Mutations in a minibinder against a bacterial dockerin domain-containing protein

The target is a dockerin domain-containing protein from bacteria.

Target sequence: MRRTMMFGLACVALMSIAYVQTRDDFSGGFSSALRWSWKLPANNPECTLDPTAVSFTANELVIQMRDGGMFSYFNAHRDVPSLTVTGSIPNNWYIETSFRIDWSQIGVYNYVQAGIVIFTSAQNYFQVLVTRDAFSQTMNVYGSTNLEENDNFEWGERVTNPWMPDDGFIGLRIAHDPSDNTIKLFFRHSGTNGWILFDGFNGAVYPSGSRQYTFIQGLLNTSGVKIGVYTDNAGGGYQNPFYFDYFETNLSVAPAGDVNADGCVDDADLLTVLFAFGNAGDCLDEDVNLDGVVDDADLLTVLFAFGSGC

Starting binder sequence: MTKENFEFHYEFYIAMMVSAAYAGKNKEIFKLKKKGFLKFLEKAEKQGHEVDWDEVDEILEELEETLYSD

Folding the sequences together gives this model.
């Protein structure tokens, strides 16, 4: 902010690049720059991780599906990695992911979903998904949404023209468009010409003041809100893996070393790691490198990142 | 909700229960989805939608027979 006009132009270009995206390519693991967590938001911080279900290829996050989901009274979610949103929400925010699945492994009556989740609890979320429903003898794959407020499920958005999937990646994107003050939902795959707007019966464009717009903006402006990738078999027993290529956003998210996910790496994070030193387990907040043990590596992560987000 | 949204959600809840009963064979998950379905139907009736309870009962009986029998 306090830079000269010459530095301001250069800093605007650099700041635009720095604020335009945060991206994890899942290159043999989670990015060491990001504070990924398997925990739900603070109100019920249960660990979602089943370590037998999660692995990485050279460039993909692999989630072996387990029975679960957030839908309605179900609230039995599994393996939901997420980033905590910090700071102000930009007018041009977006969240984007891409995944692939072996569609030939989806059997009769298997109902599967994957995509993006924005959530403050298992009962308060918005999801942008690709869905394969359980009733079709032919492959019936479409884009969909779920909105749930305090266990009240409302509305599935559905792409009107389902497509025949291939082995390629399917991209999903949700974005606020500052030009018309709307939230837009997009998909893409090998058969599309770039990003295609959802065209479901509730529309894929949420204007300011609509139910969906107000709810999504409300979630994102809630302290401690999380964003991540989501997989769901609806309790139908499908167990084969989903392969996520990347996760990308221009939302400010907690950096590595931000143990309490407040957006700032400081003395409080350091003390929290020190007090937990020697603890072992899944989903420890103080296990910032996600190796299952709170030790020197976590302390060094906090020290190396000290001052980030402050 | 509109009539179109009611019909979509009706089919959606049935698909979720069918998946749990036939593919998952998971009694506990099925019970949770049935609870959600019945609550949805009660909400829809209060909004003026016509619910075919004879059809609902037949669907549930078939799914439960498959799930709870050997």
């Amino acid at each position: 902010m306090r830079r000269t006009m010459m530095f301001g132009l250069a800093c605007v270009a650099l700041m635009s690049i720095a604020y335009v995206q945060t991206r994890d390519d899942f290159s043999g693991g989670f990015s060491s720059a990001l504070r990924w967590s398997w925990k739900l938001p603070a109100n019920n911080p249960e660990c979602t991780l089943d370590p037998t279900a999660v692995s990485f290829t050279a460039n993909e996050l692999v989630i072996q599906m387990r029975d679960g989901g957030m839908f309605s009274y179900f609230n039995a979610h599994r393996d939901v990695p997420s980033l905590t949103v910090t700071g102000s929400i930009p007018n041009n925010w977006y969240i984007e992911t891409s995944f692939r699945i072996d569609w030939s492994q989806i059997g009769v009556y298997n109902y599967v979903q994957a995509g993006i989740v924005i959530f403050t609890s298992a009962q308060n979320y918005f999801q942008v998904l690709v869905t394969r429903d359980a009733f079709s003898q032919t492959m019936n794959v479409y884009g969909s949404t779920n909105l749930e407020e305090n266990d009240n499920f409302e509305w599935g958005e559905r792409v009107t023209n389902p497509w025949m999937p291939d082995d390629g990646f399917i991209g999903l994107r949700i974005a606020h468009d500052p030009s018309d003050n709307t939230i837009k939902l997009f998909f893409r795959h090998s058969g599309t010409n770039g990003w295609i707007l959802f065209d479901g019966f509730n529309g894929a464009v949420y204007p300011s003041g609509s139910r969906q717009y107000t709810f999504i903006q409300g979630l994102l402006n809630t302290s401690g809100v999380k964003i991540g990738v989501y997989t769901d078999n609806a309790g139908g027993g499908y167990q084969n893996p989903f392969y996520f290529d990347y996760f990308e956003t221009n939302l400010s998210v907690a950096p590595a070393g931000d143990v309490n996910a407040d957006g700032c790496v400081d003395d409080a994070d350091l003390l929290t790691v020190l007090f937990a030193f020697g603890n072992a387990g899944d989903c420890l907040d103080e296990d910032v490198n996600l190796d299952g043990v709170v030790d020197d590596a976590d302390l060094l992560t906090v020290l190396f990142a000290f001052g980030s987000g402050c | 909700m509109t009539k179109e949204n009611f019909e979509f959600h009706y089919e959606f809840y049935i698909a979720m229960m069918v998946s749990a009963a036939y593919a998952g064979k998971n009694k506990e998950i099925f019970k949770l989805k049935k609870k959600g379905f019945l609550k949805f139907l009660e909400k829809a009736e209060k909004q003026g939608h016509e619910v075919d309870w004879d059809e609902v009962d037949e669907i549930l009986e078939e799914l439960e027979e498959t799930l709870y029998s050997d």

All structures and outcomes described here come from computation, and none reflects a measurement of binding.

Design 1. The binder receives aspartate in place of Glu11 and leucine in place of Ile29. Glu11, in helix 1, grazes target Phe135, while Ile29, in helix 2, rests against target Asp67, Phe74 and Gly235. The pair is predicted to be neutral, and the starting design remains the parent. Asp11 sits more firmly against Phe135, and Leu29 keeps Phe74 and Gly235 but loses Asp67. Both mutations preserve side-chain chemistry, which may explain the similar result.

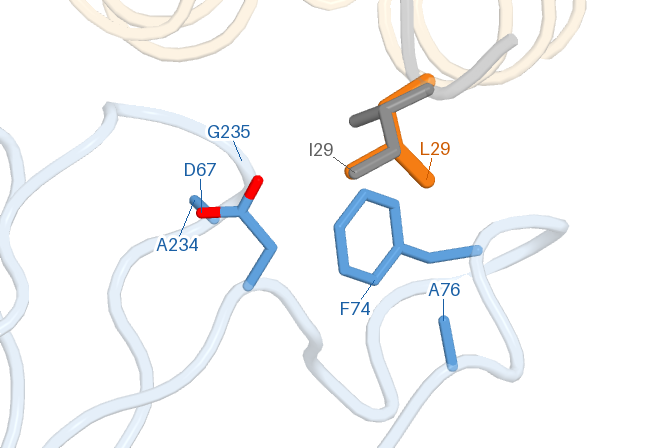
Leucine in place of Ile29 near target Asp67, Phe74 and Gly235, with the old side chain gray, the new one orange and target residues blue. These views use one predicted model apiece and draw its polar contacts as dashes; the text follows the consensus of the predictions, so the two can differ.

Design 2. Tyrosine is introduced in place of binder Glu11, which only brushes target Phe135. No change in stability is predicted, and the parent is kept. Tyr11 finds no lasting partner on the target, suggesting that position 11 contributes little in this parent.

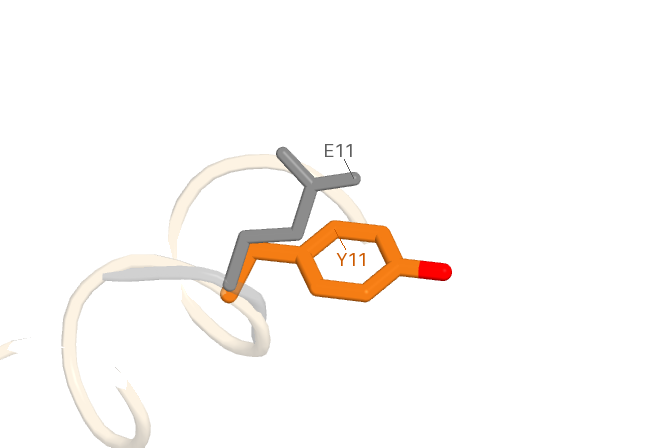
Tyrosine in place of Glu11, with no target residue close enough to be drawn.

Design 3. Helix 1 takes aspartate in place of Glu4, which lies against target Phe201, and tyrosine in place of Ile14, which lies against target Phe135. The predicted effect is negligible, so neither mutation is retained. Neither new residue holds a steady contact with the target. The original contacts therefore appear to be peripheral.

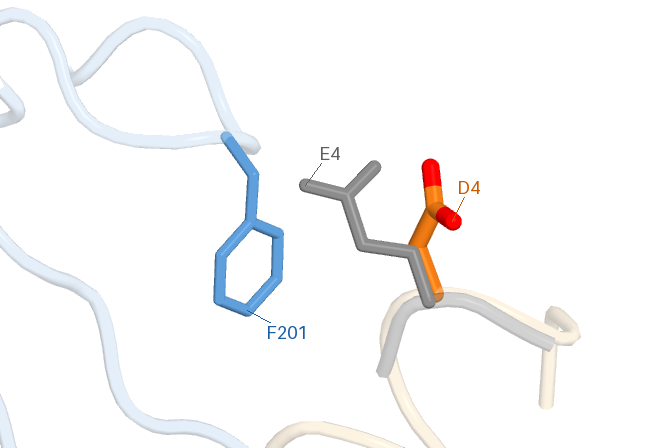
Aspartate in place of Glu4, shown with target Phe201.

Design 4. This design has phenylalanine in place of Ile14 and leucine in place of Ala15. Both original residues touch target Phe135, and Ala15 also meets target Tyr111. Together the mutations are predicted to be neutral, and the parent stands. The binder cannot be placed reliably in this model, so the fit of the larger side chains is unknown.

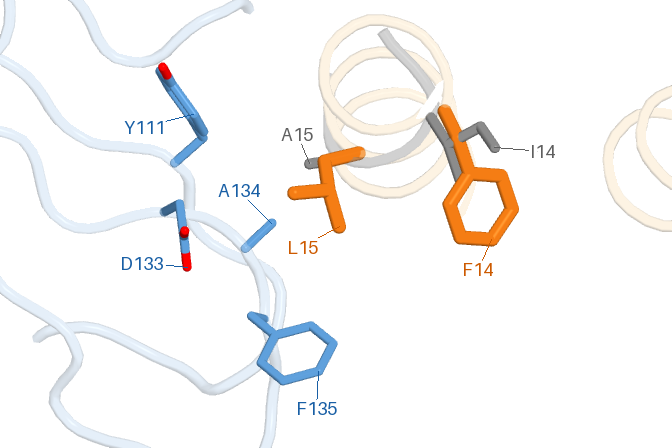
Phenylalanine in place of Ile14 and leucine in place of Ala15, near target Tyr111 and Phe135.

Design 5. Arginine is put in place of Gly24, whose backbone hydrogen-bonds to that of target Gly236, and lysine in place of Ile29, which contacts target Asp67, Phe74 and Gly235. The combination is predicted to destabilize the complex and is discarded. The binding geometry is uncertain. Arg24 could disturb the close approach of the two backbones, or Lys29 could bring a charge against the Phe74 ring, but the effects cannot be separated.

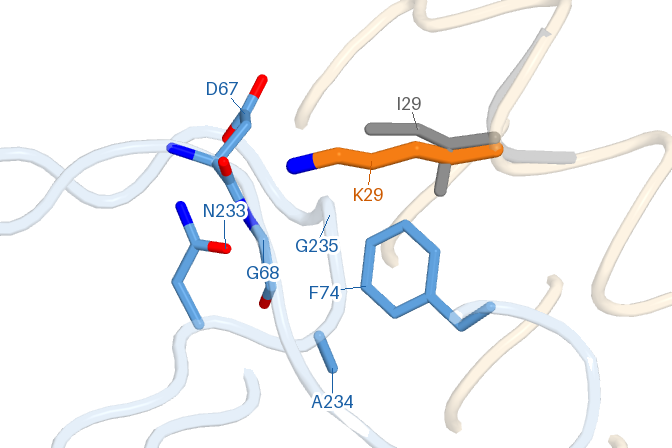
Lysine in place of Ile29, laid onto the parent's pose, near target Asp67, Phe74 and Gly235.

Design 6. The mutations are proline in place of Phe12 and glycine in place of Ala23. Phe12 meets the rings of target Phe71, Tyr111 and Phe153, and Ala23 touches target Tyr109 and Gly236. The pair is predicted to be neutral and is not carried forward. Proline and glycine both tend to weaken helices, yet no penalty appears. With no dependable model of the complex, contacts cannot explain this.

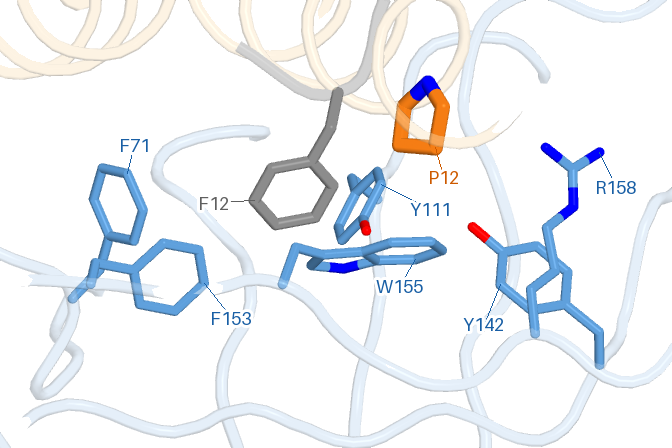
Proline in place of Phe12, near target Phe71, Tyr111 and Phe153.

Design 7. Tyrosine is introduced in place of both Ala20 and Ala23 in helix 1. Ala20 skims target Gly235 and Gly236, and Ala23 lies against target Tyr109 and Gly236. The predicted effect is negative, and the parent is unchanged. No well-defined arrangement emerges. This glycine-rich target loop comes close to the helix and may leave too little room for one or both rings.

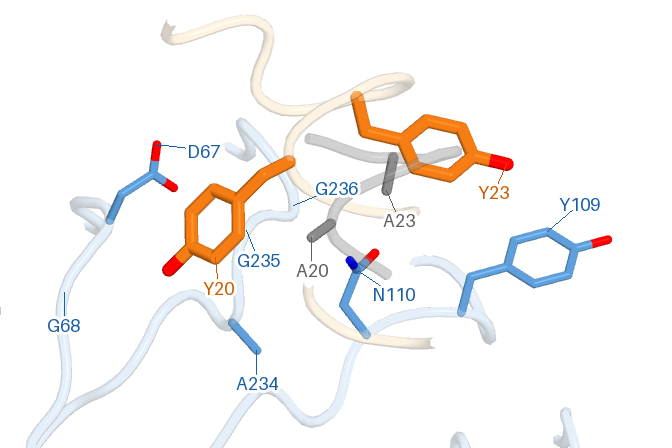
Tyrosines in place of Ala20 and Ala23, near target Tyr109, Gly235 and Gly236.

Design 8. The only mutation is valine in place of Phe12, the binder residue that contacts target Phe71, Tyr111 and Phe153. It is predicted to be beneficial, and this design becomes the parent. Val12 makes only a glancing contact with Tyr111. Elsewhere, binder Phe8 gains target Glu157, and binder Lys33 no longer rests against target Ala234. Since the gain comes with less contact at position 12, the phenylalanine may have been too bulky for the helix to settle among the target's rings.

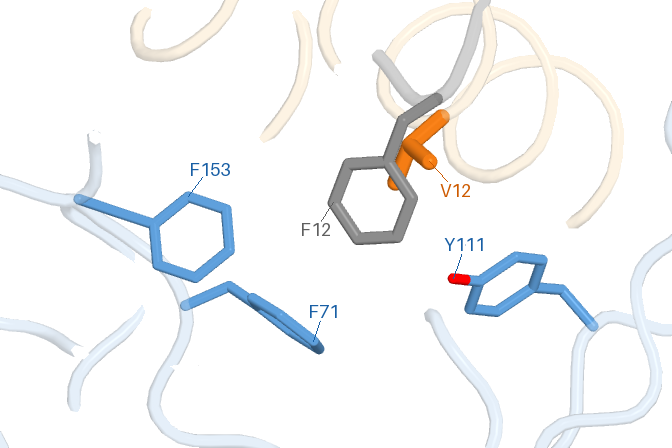
Valine in place of Phe12, with target Phe71, Tyr111 and Phe153.

Design 9. The binder takes valine in place of Asn5, which hydrogen-bonds to target Asn202, and tyrosine in place of Ala23, which sits by target Tyr109 and Gly236. These mutations are predicted to be deleterious, so design 8 remains the parent. The binder's position is unresolved. Valine cannot form the side-chain hydrogen bond, and the recurrence of Tyr23 from design 7 suggests crowding, although neither mutation is tested alone.

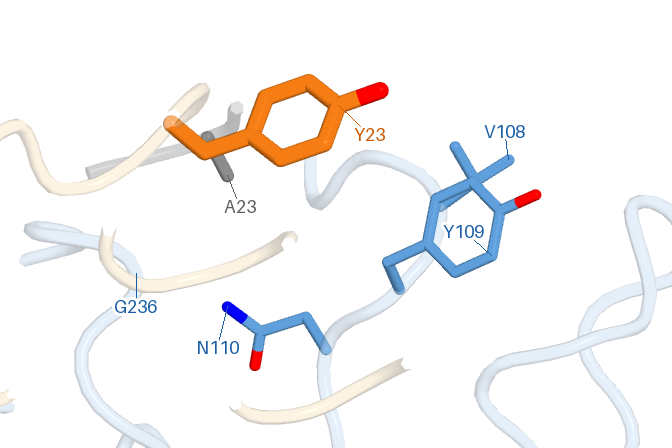
Tyrosine in place of Ala23, near target Tyr109, Asn110 and Gly236.

Design 10. Helix 1 receives tyrosine in place of His9 and glycine in place of Ala15. His9 contacts target Phe153 and hydrogen-bonds to the backbone of target Gly156, while Ala15 touches target Tyr111. The pair is predicted to stabilize the complex greatly, and both mutations pass into the new parent. Tyr9 lies against target Phe71, Phe153, Glu154 and Trp155 and hydrogen-bonds to the backbones of Phe153 and Trp155. Gly15 only skims target Tyr111 and Asp133 to Phe135. Binder Ala23 gains target Asn110, binder Lys33 bonds to the Phe71 backbone, and binder Lys43 forms a salt bridge with target Asp151, while binder Phe8 loses target Glu157. Tyrosine plausibly suits an aromatic patch bordered by accessible backbone, and glycine may let the helix approach more closely, but their shares of the gain are unknown.

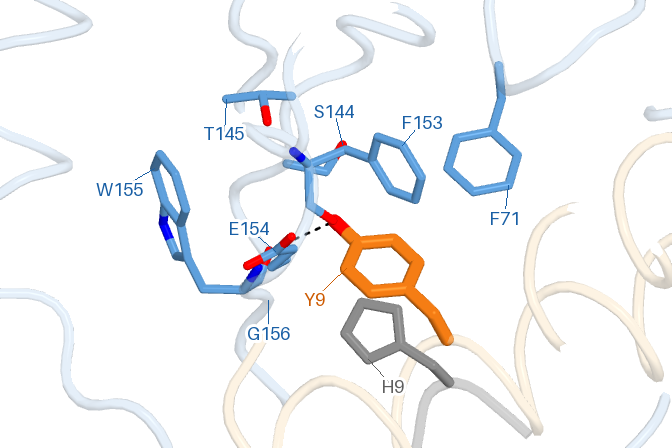
Tyrosine in place of His9, with target Phe71, Phe153, Glu154 and Trp155.

Design 11. Asparagine is put in place of Tyr9, with its aromatic contacts and bonds to the target backbone, and valine in place of Ser19. The serine touches target Tyr111 and hydrogen-bonds to the backbones of target Tyr111, Asn233 and Gly236. The predicted effect is negative, and design 10 stays the parent. Asn9 retains only its contact and bond with Trp155. Val19 meets target Tyr109, Asn110 and Ala234 without hydrogen bonding, and binder Tyr13 loses target Ser72. New contacts elsewhere, including binder Val12 with Trp155, apparently fail to make up for these losses.

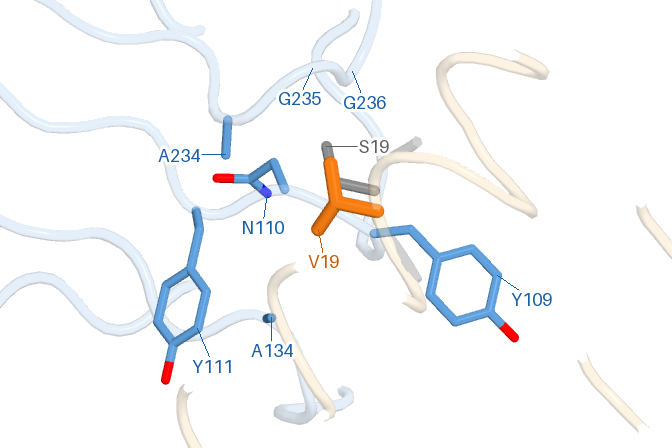
Valine in place of Ser19, near target Tyr109, Asn110, Tyr111 and Ala234.

Design 12. This design carries tryptophan in place of Asn5 and leucine in place of Ser19. Asn5 hydrogen-bonds to target Asn202 and the backbone of target Glu154, and Ser19 to the backbones of target Tyr111, Asn233 and Gly236. The mutations are predicted to be strongly deleterious, and both are dropped. No trustworthy placement is obtained. Each exchanges a small polar side chain for a bulky, largely nonpolar one, so lost hydrogen bonds and crowding are both plausible causes.

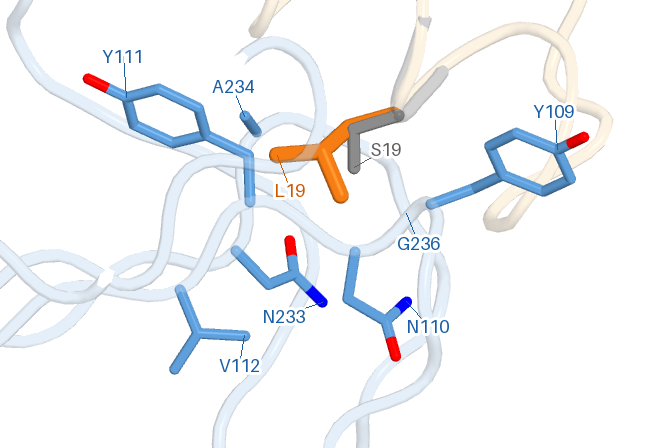
Leucine in place of Ser19, laid onto the parent's pose, near target Tyr111, Asn233 and Gly236.

Design 13. Helix 2 takes alanine in place of Gly36, which lightly touches target Ser72 and Tyr73. The mutation is predicted to destabilize the complex and is not kept. Ala36 makes the same light contacts, but binder Tyr13 loses its contact and hydrogen bond with Ser72, and the salt bridge from binder Lys43 to target Asp151 disappears. Binder Phe8 and Tyr9 gain interactions with target Glu157 and Gly156, respectively. Even a methyl group here may shift the binder against the Ser72 loop.

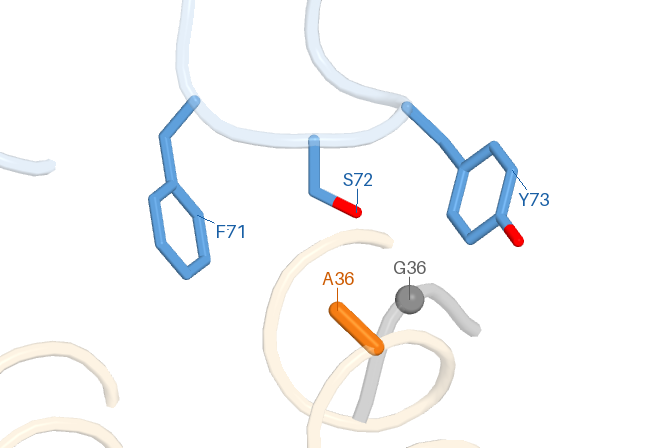
Alanine in place of Gly36, with target Phe71, Ser72 and Tyr73.

Design 14. The mutations are proline in place of Glu4, which lies against target Phe201, and leucine in place of Lys33, which hydrogen-bonds to the backbone of target Phe71. The predicted effect is positive, and the design becomes the parent. Pro4 keeps the Phe201 contact, and Leu33 nestles against target Phe71 and Phe74. Binder Phe8, Tyr9 and Leu32 gain target Glu157, Gly156 and Tyr73, respectively, although the Lys43 salt bridge is lost. Leucine probably suits the two phenyl rings better than lysine does, and proline is often tolerated near the start of a helix. Either mutation could account for the gain.

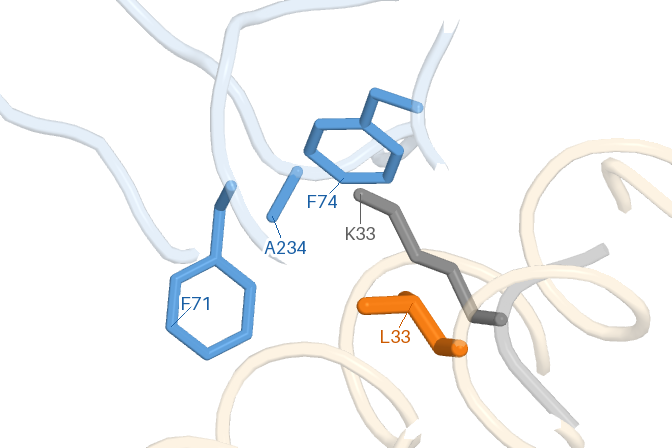
Leucine in place of Lys33, with target Phe71, Phe74 and Ala234.

Design 15. The binder receives methionine in place of Val12, which now contacts target Phe71 and Tyr142, and leucine in place of Gly36, which grazes target Ser72 and Tyr73. The pair is predicted to destabilize the complex severely, leaving design 14 as the parent. Met12 reaches target Tyr111 and Phe153, as Phe12 did, and Leu36 meets Tyr73. Binder Tyr9 gains a bond to the backbone of target Gly156 but loses Phe71, and binder Asn5 loses target Trp155 and its own bond to Gly156. Added bulk may displace the helices, consistent with designs 8 and 13, though neither mutation can be blamed alone.

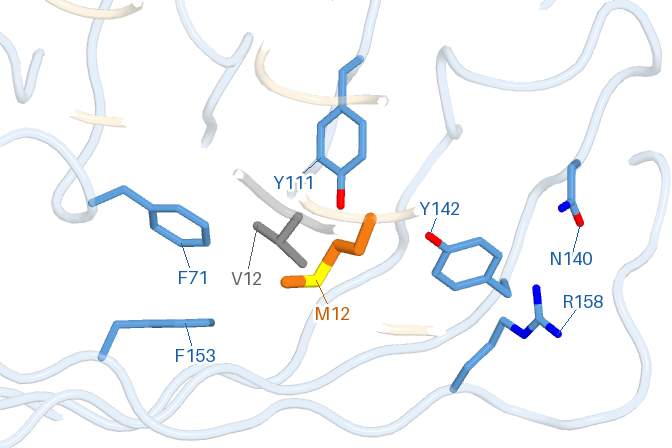
Methionine in place of Val12, near target Phe71, Tyr111, Tyr142 and Phe153.

Design 16. Leucine alone is introduced in place of binder Ile29, which rests against target Phe74 and Gly235. It is predicted to be neutral, and the parent is retained. Leu29 keeps both contacts and adds target Asp67. As in design 1, the two isomers appear interchangeable here.

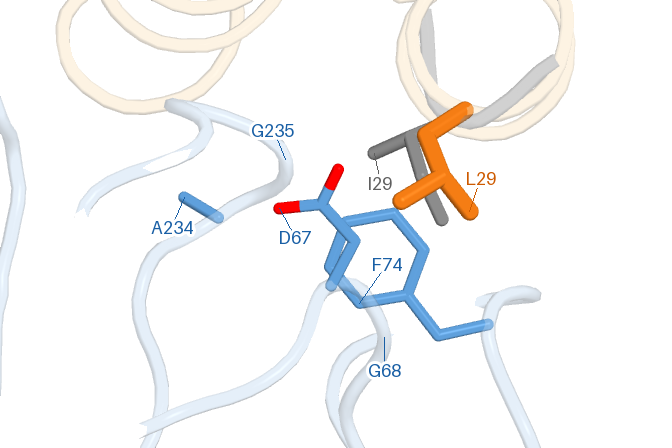
Leucine in place of Ile29, with target Asp67, Phe74 and Gly235.

Design 14 is the best overall. It combines Pro4, Tyr9, Val12, Gly15 and Leu33, and is predicted to be far better than the starting design, with a confidently modelled interface.

Final binder sequence: MTKPNFEFYYEVYIGMMVSAAYAGKNKEIFKLLKKGFLKFLEKAEKQGHEVDWDEVDEILEELEETLYSD

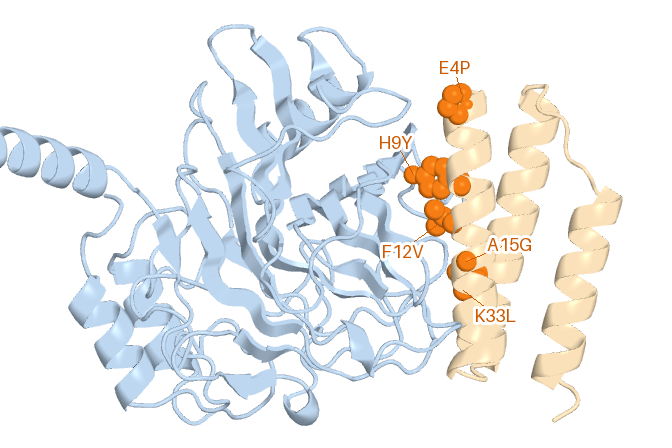
The final complex, with the target pale blue, the binder pale orange and side chains that differ from the start as orange spheres.

The predictions favor a binder that covers the target's aromatic residues while leaving room for close approach. In helix 1, Phe8 lies across target Tyr142, Gly156 to Arg158 and Phe201, and Met16 meets target Phe71, Tyr111 and Ala234, though neither is varied. Position 9 appears to want tyrosine, which reaches target Phe71, Tyr142, Phe153 and Trp155 and bonds to the Trp155 backbone. Position 12 does better with compact valine than with phenylalanine. Small polar side chains appear suited to positions 5 and 19, where asparagine bonds to target Gly156 and Asn202, and serine to the backbones of target Tyr111 and Asn233. In helix 2, aliphatic residues at 29 and 33 cover target Phe74 and Phe71, and glycine is preferred at 36.

The predictions argue against enlarging position 36. On the weaker evidence of paired mutations, they also disfavor methionine at 12, nonpolar replacements at 5 and 19, large side chains at 20, 23 and 24, and lysine at 29. The substitutions tried at positions 11 and 14 offer no predicted gain.